The target is a nucleotidyltransferase domain-containing protein from Eubacteriales.

Target sequence: MEFDEVILLEKIIEYIKQKYNPLSIILYGSYANGTNNLNSDFDALVISYDHEQFHDTSFVNDIQLDVFVYPASYFDGEFDCNNLY

Starting minibinder: QSAREVIRALAAAIAAAVSSDEKARDVQLIVYIVPPPEPEEEGEEPDLYLEVYVTLTDPGGEVLARARFRIKIRDATPEELEELAANIVALADQ

Predicted structure:
């Protein structure tokens, strides 16, 4: 992972921490294994203490997010794991 | 089953486990699910593994623990993924 990519990853993680108050951030896809390129989406599943279900497709530092946010309480009930992301 | 399907199932299992663990709600669990590399040659392929890197932090961002886990994709039944997820989240219980 290039130094610039580490800084970008840290900035996106900080954005998620600030916006969603997560208990867990689960990264998968190209940013998780360092094979990302200029056109790669940032793929993550975010479990939040208090934020309602949301699909964040914003641009953050010129990176397209594809982040699925769920409240922890979502998993207290019946859910379909095939549709989480 | 494919690596992508196993990654999806593992991520869901971790999400469910972290959500139900009381001690996990006092920390932050950052998980990187790393797929196997592409094979370099056609033919017989080695067993493929997922590598899972976990960093546990307190609310202030101080690292409490780091761990690495592996699971063979061929062996990744729902039961095995649930067990792996429980082991990952158990880092928060220490």
């Amino acid at each position: 992972m290039e130094f610039d990519e580490v800084i970008l990853l840290e900035k996106i993680i900080e954005y998620i921490k600030q916006k969603y108050n997560p208990l867990s951030i689960i990264l998968y896809g190209s940013y998780a294994n360092g094979t990302n390129n200029l056109n790669s989406d940032f793929d993550a599943l975010v479990i939040s203490y208090d934020h309602e279900q949301f699909h964040d497709t914003s641009f953050v530092n010129d990176i397209q997010l594809d982040v699925f946010v769920y409240p922890a309480s979502y998993f207290d009930g019946e859910f379909d794991c095939n549709n989480l992301y | 089953q494919s690596a992508r399907e196993v990654i999806r199932a593992l991520a869901a299992a971790i999400a469910a486990a972290v959500s139900s663990d009381e001690k996990a709600r006092d920390v932050q669990l950052i998980v990187y699910i790393v797929p196997p590399p592409e094979p370099e040659e056609e033919g017989e392929e080695p067993d493929l593994y997922l590598e899972v890197y976990v960093t546990l932090t307190d609310p202030g961002g101080e690292v409490l623990a780091r761990a690495r886990f592996r699971i063979k994709i061929r062996d990744a039944t729902p039961e095995e993924l649930e067990e792996l997820a429980a082991n990952i989240v158990a880092l928060a219980d220490q």

Every structure and every verdict here comes from computation, with no measured affinities behind them.

## Trial 1: V18I

The binder's Val18, on its first helix, rests against the target's Leu23, Ser24 and Ile47. Compared with the starting design, V18I shows a predicted loss of affinity. Ile18 reaches only Leu23, and the helix loses hydrogen bonds from Arg8 to the target's Asn82 and Tyr85. The extra carbon may be hard to fit here.

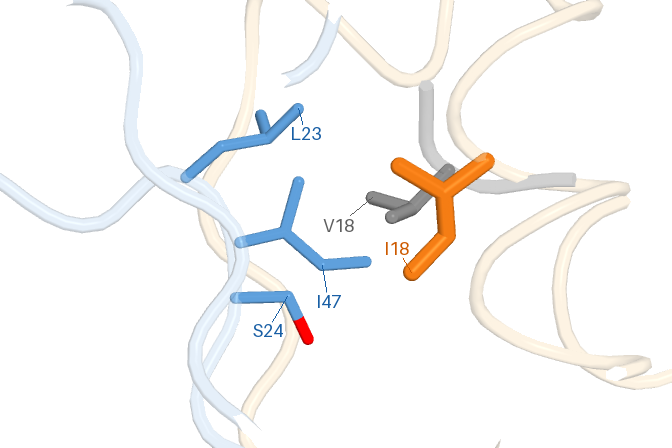
V18I beside the target's Leu23, Ser24 and Ile47, with the old side chain gray, the new one orange and target residues blue. In every panel, a dashed line is a polar contact in that particular model; the text follows the consensus of the predictions, so the two can differ.

## Trial 2: A12D

Ala12, on the same helix, touches the target's Cys81. The short version for A12D: much worse predicted binding. The variant has no reliable placement on the target, so its contacts cannot be read. A likely problem is putting a carboxylate, which needs water or polar partners, against a hydrophobic surface.

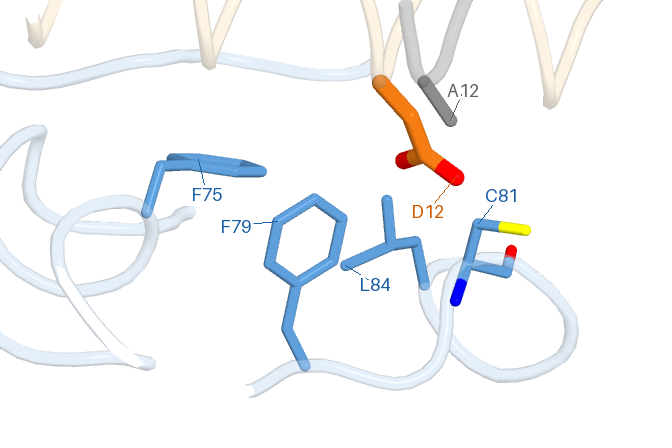
A12D laid onto the earlier design's pose, with the target's Phe75, Phe79, Cys81 and Leu84.

## Trial 3: Y32H

Tyr32, on the binder's first strand, lies against the target's Leu9 and Leu27. Introducing Y32H is expected to leave binding about intact. His32 keeps Leu27 and lets go of Leu9, which suggests the Leu9 contact adds little. The starting design remains the current lead.

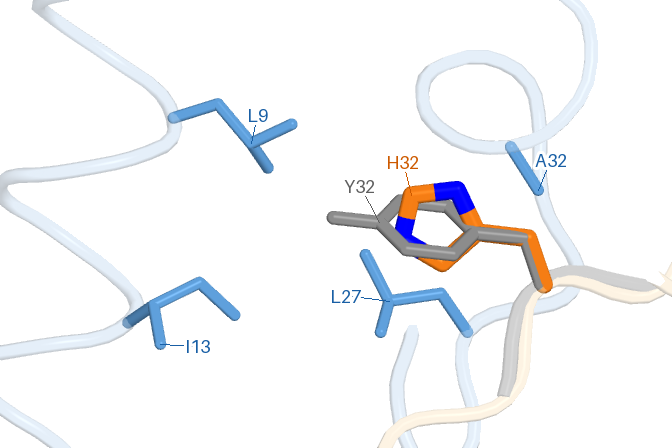
Y32H with the target's Leu9, Ile13, Leu27 and Ala32.

## Trial 4: A16F and Q28D

The binder's helical Ala16 touches the target's Phe79, while Gln28, on the first strand, hydrogen-bonds to the backbone of the target's Pro22. If the binder takes on A16F and Q28D, its engagement is predicted to be impaired.

Phe16 meets both Phe75 and Phe79, but Asp28 only grazes Lys17, Pro22 and Leu23. Unlike glutamine, aspartate cannot donate a hydrogen bond from its charged side chain. That may outweigh the added aromatic contact, though either replacement could be responsible.

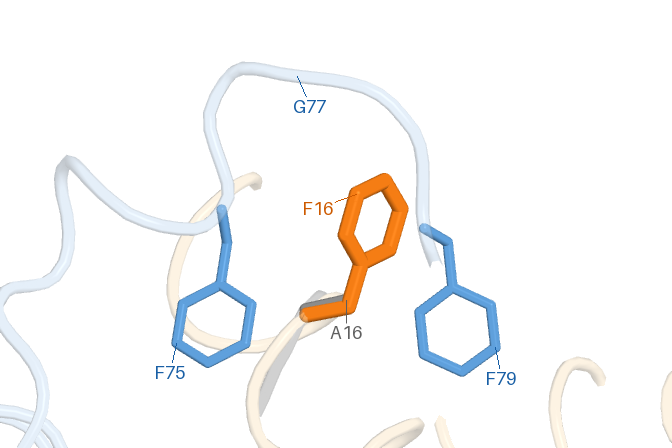
A16F with the target's Phe75, Gly77 and Phe79.

## Trial 5: V31L and V34L

The binder's Val31 pairs its backbone with the target's Ile25 and Leu27 and leans on Ile26. Further along the strand, Val34 touches the target's Asn33. In the models, V31L with V34L seems to diminish affinity.

Leu31 keeps the same partners and Leu34 adds Ala32, but the binder shifts and its helix loses touch with the target's Ile26 and Tyr85. Larger side chains on the strand may disturb how the helix sits.

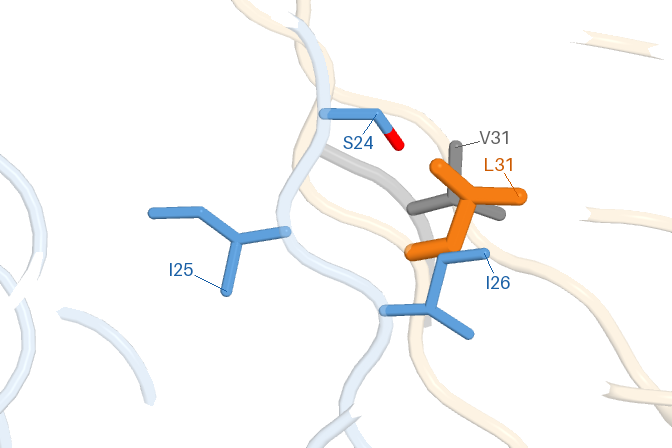
V31L with the target's Ser24, Ile25 and Ile26.

## Trial 6: L29F and I30E

The binder's Leu29 makes backbone hydrogen bonds with the target's Leu23, Ser24 and Ile25, while Ile30 skims Lys17, Ile25 and Leu27. The L29F/I30E variant is predicted to bind far less tightly than the current lead. No dependable pose emerges. A bulky ring could crowd the paired strands, or glutamate could sit poorly by the aliphatic residues, and this trial cannot separate the two.

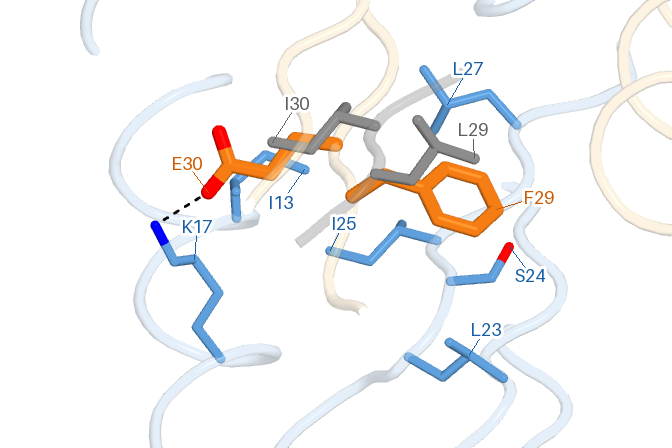
L29F and I30E with the target's Ile13, Lys17, Leu23, Ser24, Ile25 and Leu27.

## Trial 7: R4M and Q28L

Arg4, early in the binder's first helix, has no consistent partner, and Gln28 has its hydrogen bond to the target's Pro22. Compared with the current lead, the binder carrying R4M and Q28L shows a predicted gain in affinity.

Met4 settles on the target's Tyr28, and Leu28 spreads across Lys17 and the stretch from Pro22 to Ile25. Burying nonpolar surface plausibly repays the lost hydrogen bonds from Gln28 and Arg8. Both replacements go forward in the new lead.

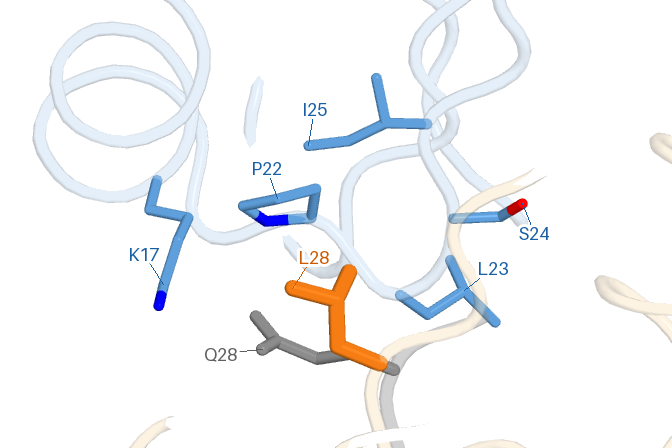
Q28L with the target's Lys17, Pro22, Leu23, Ser24 and Ile25.

## Trial 8: I14F and V34M

The binder's helical Ile14 sits on the target's Ile26, and Val34 touches Asn33. The short version for I14F with V34M: binding is predicted to be much worse.

Phe14 finds no stable partner, and Met34 merely brushes Ala32 and Asn33. The pose moves, and the helix gives up contacts with the target's Ser24, Ile47 and Cys81. Both larger side chains engage less than the ones they replace, suggesting a poor match of shape.

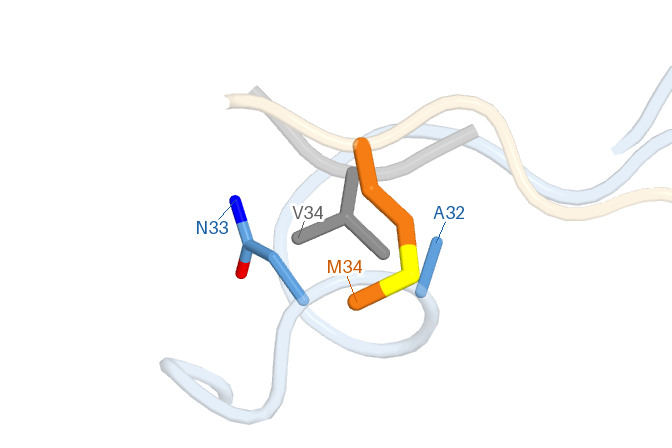
V34M with the target's Ala32 and Asn33.

## Trial 9: A16G and A24M

In the current lead, Ala16 only grazes the target's Phe75, and Ala24, on the second helix, hydrogen-bonds through its backbone to the target's Tyr49. Introducing A16G and A24M is predicted to leave binding roughly intact. Gly16 still grazes Phe75 and Met24 keeps the backbone bond, so neither side chain appears important. The pair is not carried forward.

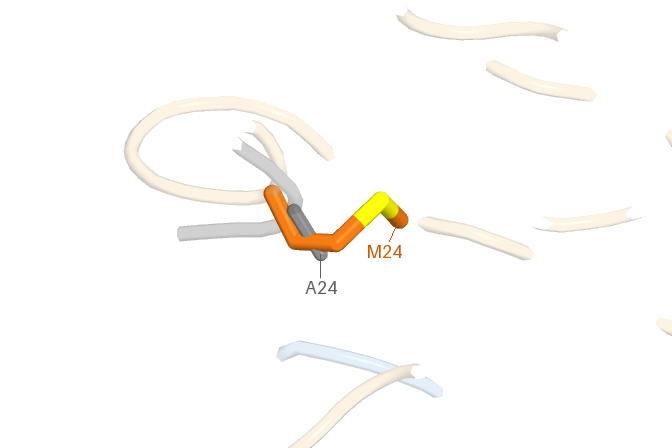
A24M, with no target residue close enough to be drawn.

## Trial 10: L28Q

The binder's Leu28 covers the target's Lys17 and Pro22 through Ile25, and L28Q restores the original glutamine while keeping Met4. If the binder takes on L28Q, its predicted engagement is severely impaired.

Gln28 regains the Pro22 hydrogen bond and touches Lys17, but leaves Leu23, Ser24 and Ile25. This isolates position 28, where broad hydrophobic packing appears to be worth more than the hydrogen bond.

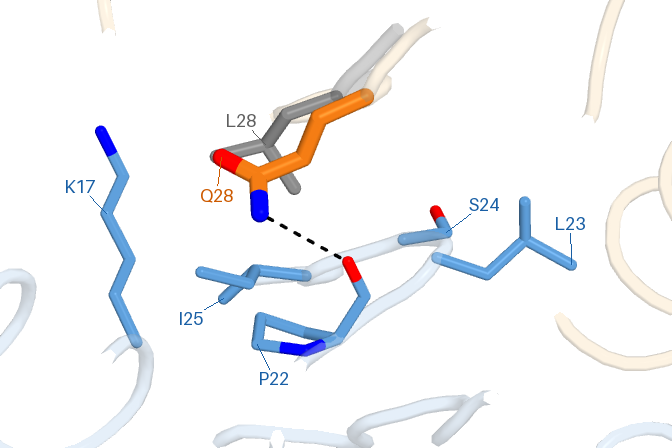
L28Q with the target's Lys17, Pro22, Leu23, Ser24 and Ile25.

## Trial 11: V18M and S19F

The binder's Val18 contacts the target's Leu23, Ser24 and Ile47, and its neighbor Ser19 meets Ala72 and Phe75. V18M with S19F seems to diminish predicted affinity sharply.

Met18 keeps only Leu23, as isoleucine did, while Phe19 adds Asp76. The binder shifts, separating its Ile14 from the target's Ile26 and its Leu28 from Ser24. Together, these side chains probably add too much bulk under the helix.

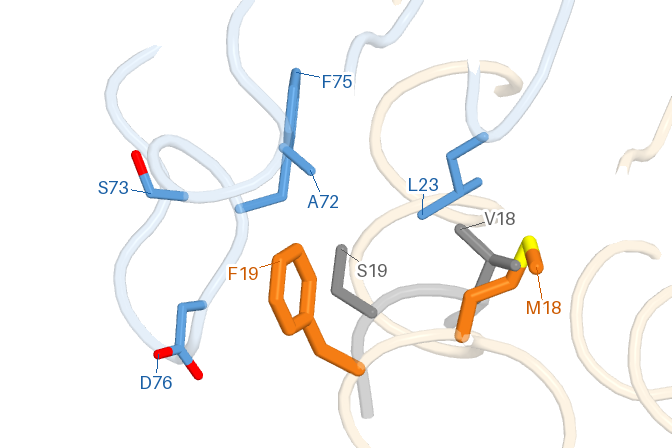
V18M and S19F, with the old binder laid onto the new pose, beside the target's Leu23, Ala72, Ser73, Phe75 and Asp76.

## Trial 12: L28D

This replacement puts aspartate in place of the binder's Leu28, which lies across the target's Lys17 and Pro22 through Ile25. The L28D variant is modelled as binding far less tightly than the current lead. The pose changes, and Asp28 makes only faint contact with Lys17. Despite that lysine's positive charge, the site apparently favors a hydrophobic side chain over an acid.

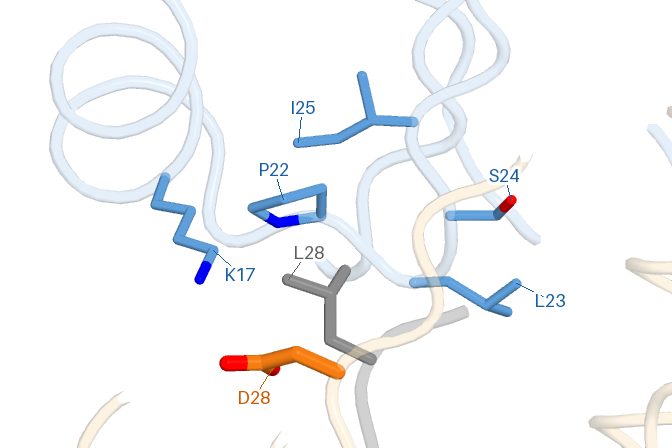
L28D with the target's Lys17, Pro22, Leu23, Ser24 and Ile25.

## Trial 13: I33V

The binder's Ile33 pairs its backbone with the target's Leu27 and presses on Ile26 and Tyr28. Against the current lead, I33V shows a predicted loss of affinity. Val33 preserves the backbone pairing but reaches neither Ile26 nor Tyr28, and the binder shifts. Isoleucine's extra carbon probably supplies the reach needed to anchor this end of the strand.

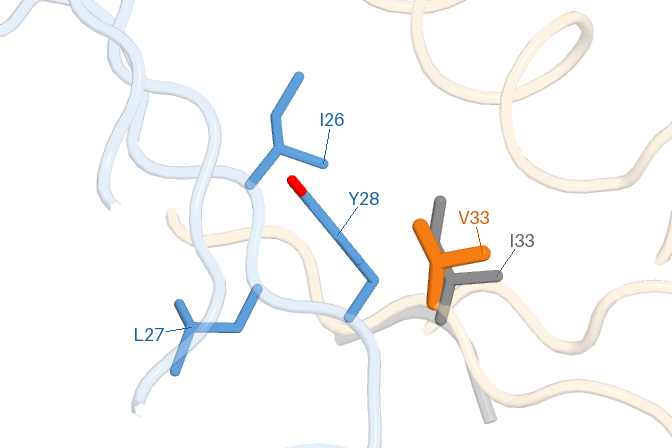
I33V with the target's Ile26, Leu27 and Tyr28.

## Trial 14: V18I

V18I now goes into the lead carrying Met4 and Leu28, where Val18 still touches the target's Leu23, Ser24 and Ile47. The short version: much worse predicted binding. Ile18 again keeps only Leu23, and the helix also loses the target's Phe75 and Cys81. Seeing this in both backgrounds strengthens the inference that space here is tight.

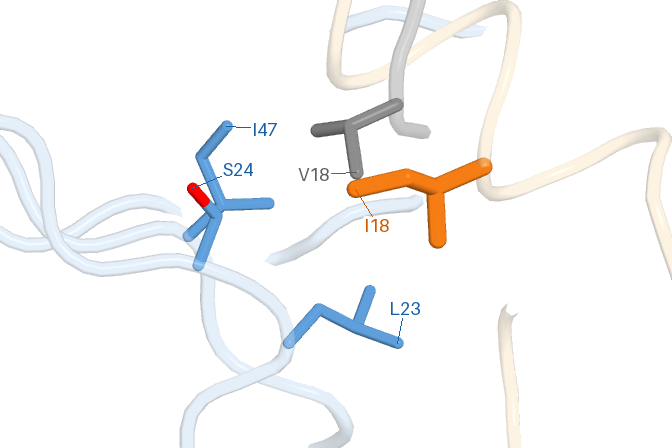
V18I with the target's Leu23, Ser24 and Ile47.

## Trial 15: Y32K

In the current lead, Tyr32 contacts the target's Leu9, Leu27 and Ala32. Introducing Y32K is expected to leave binding about where it is, so the lead stays. Lys32 lies against Ala32 and Asn33, and the binder shifts, with its helix gaining the target's Leu45 and Phe75 while losing Ser24, Ile26 and Cys81. With histidine also tolerated, position 32 looks permissive.

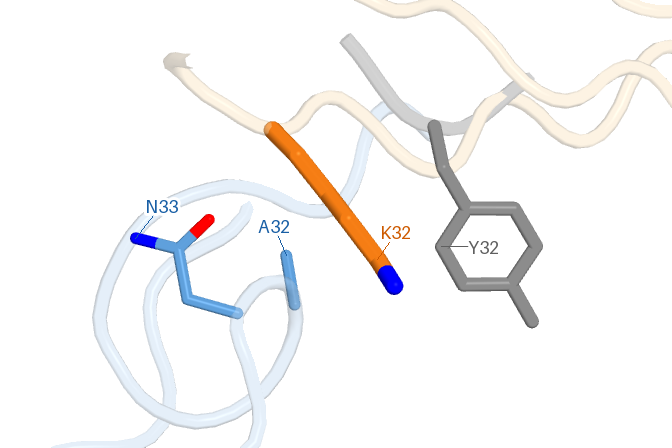
Y32K, with the old binder laid onto the new pose, beside the target's Ala32 and Asn33.

## Trial 16: L29I

The binder's Leu29 holds the target's Leu23, Ser24 and Ile25 through backbone hydrogen bonds. If the binder takes on L29I, its engagement is predicted to be enhanced, and this variant becomes the current lead.

Ile29 keeps those bonds and adds packing against Ser24. Branching at the beta carbon suits strands and may help here. The pose also shifts, but the helix trades the same contacts as with Y32K, so that alone is unlikely to explain the gain.

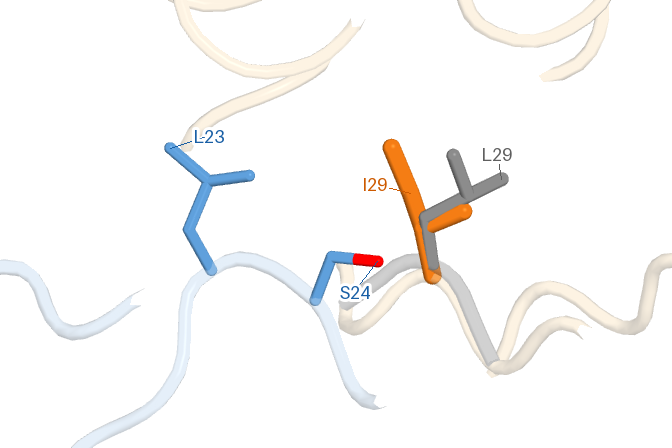
L29I with the target's Leu23 and Ser24.

## Trial 17: I29V and V31I

The binder's Ile29 and Val31 pair with the target's strand from Leu23 to Leu27, their side chains touching Ser24 and Ile26 respectively. In the models, I29V with V31I seems to diminish affinity greatly.

Both new residues keep the same partners, so the contacts do not explain the drop. Both are also beta-branched, so strand preference is evidently not enough, and exact size may matter.

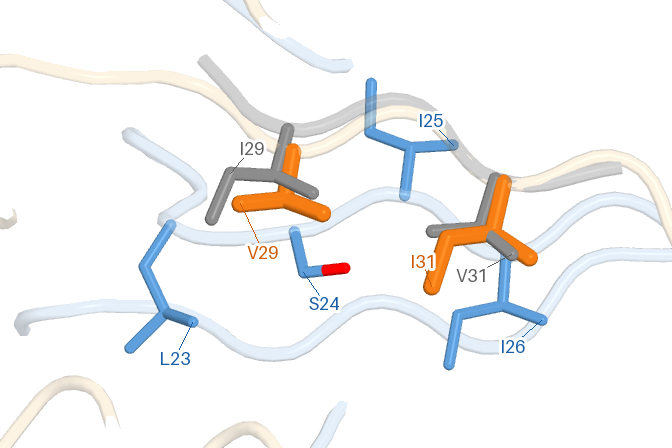
I29V and V31I with the target's Leu23, Ser24, Ile25 and Ile26.

## Trial 18: D26F and I30K

Asp26, on the binder's second helix, has no lasting target contact, and Ile30 skims the target's Ile13, Ile25 and Leu27. The D26F/I30K variant is predicted to bind less tightly than the current lead.

Lys30 meets Leu27 and Ala32, and in a shifted pose Phe26 covers Lys17 and Pro22 through Ile25. The binder's Leu28 loses Lys17, Pro22 and Ser24, so the ring seems to compete for a patch already occupied. Lysine may also contribute to the loss.

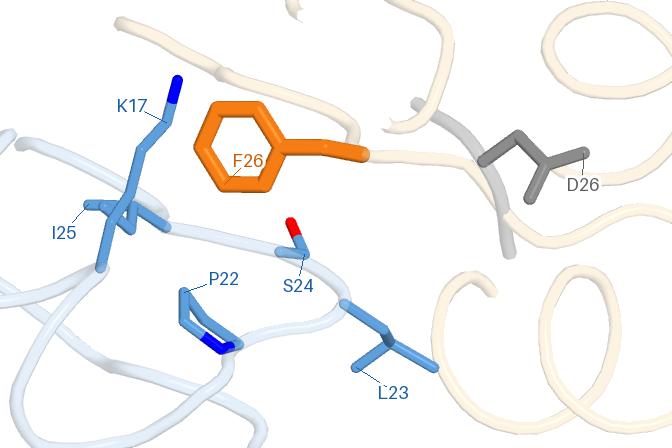
D26F, with the old binder laid onto the new pose, beside the target's Lys17, Pro22, Leu23, Ser24 and Ile25.

## What this target wants

The best design overall comes from trial 16. It carries R4M, Q28L and L29I, has a confidently modelled interface, and is predicted to bind far better than the start.

Final sequence: QSAMEVIRALAAAIAAAVSSDEKARDVLIIVYIVPPPEPEEEGEEPDLYLEVYVTLTDPGGEVLARARFRIKIRDATPEELEELAANIVALADQ

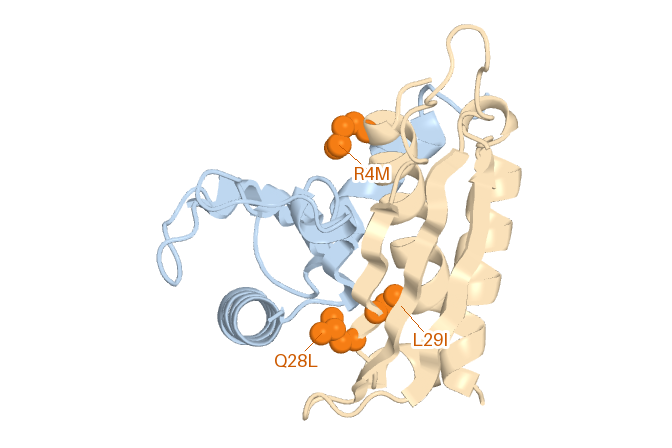
The final complex, with the target pale blue, the binder pale orange and side chains that differ from the start as orange spheres.

The predictions favor a binder strand that pairs with the target's Leu23 to Leu27 through positions 29, 31 and 33. Along it, they favor Leu28 over the target's Lys17 and Pro22 patch, Ile29 against Ser24, and Val31 and Ile33 on Ile26. Position 32 tolerates histidine or lysine.

On the binder's first helix, the favored face is compact and nonpolar. Ala11, Ala12 and Ala15 lie against the target's Leu45, Ile47, Phe75 and Phe79, with Val18 on Leu23. Met4 and Ile7 meet the target's Tyr28, although Met4's own contribution is untested.

The predictions argue against aspartate at binder position 12, glutamine or aspartate at 28, enlarging Val18 and shortening Ile33. Larger residues at 14, 31 and 34 also look unfavorable, though they appear only in paired replacements. Added bulk is best avoided wherever it displaces packing the binder already has.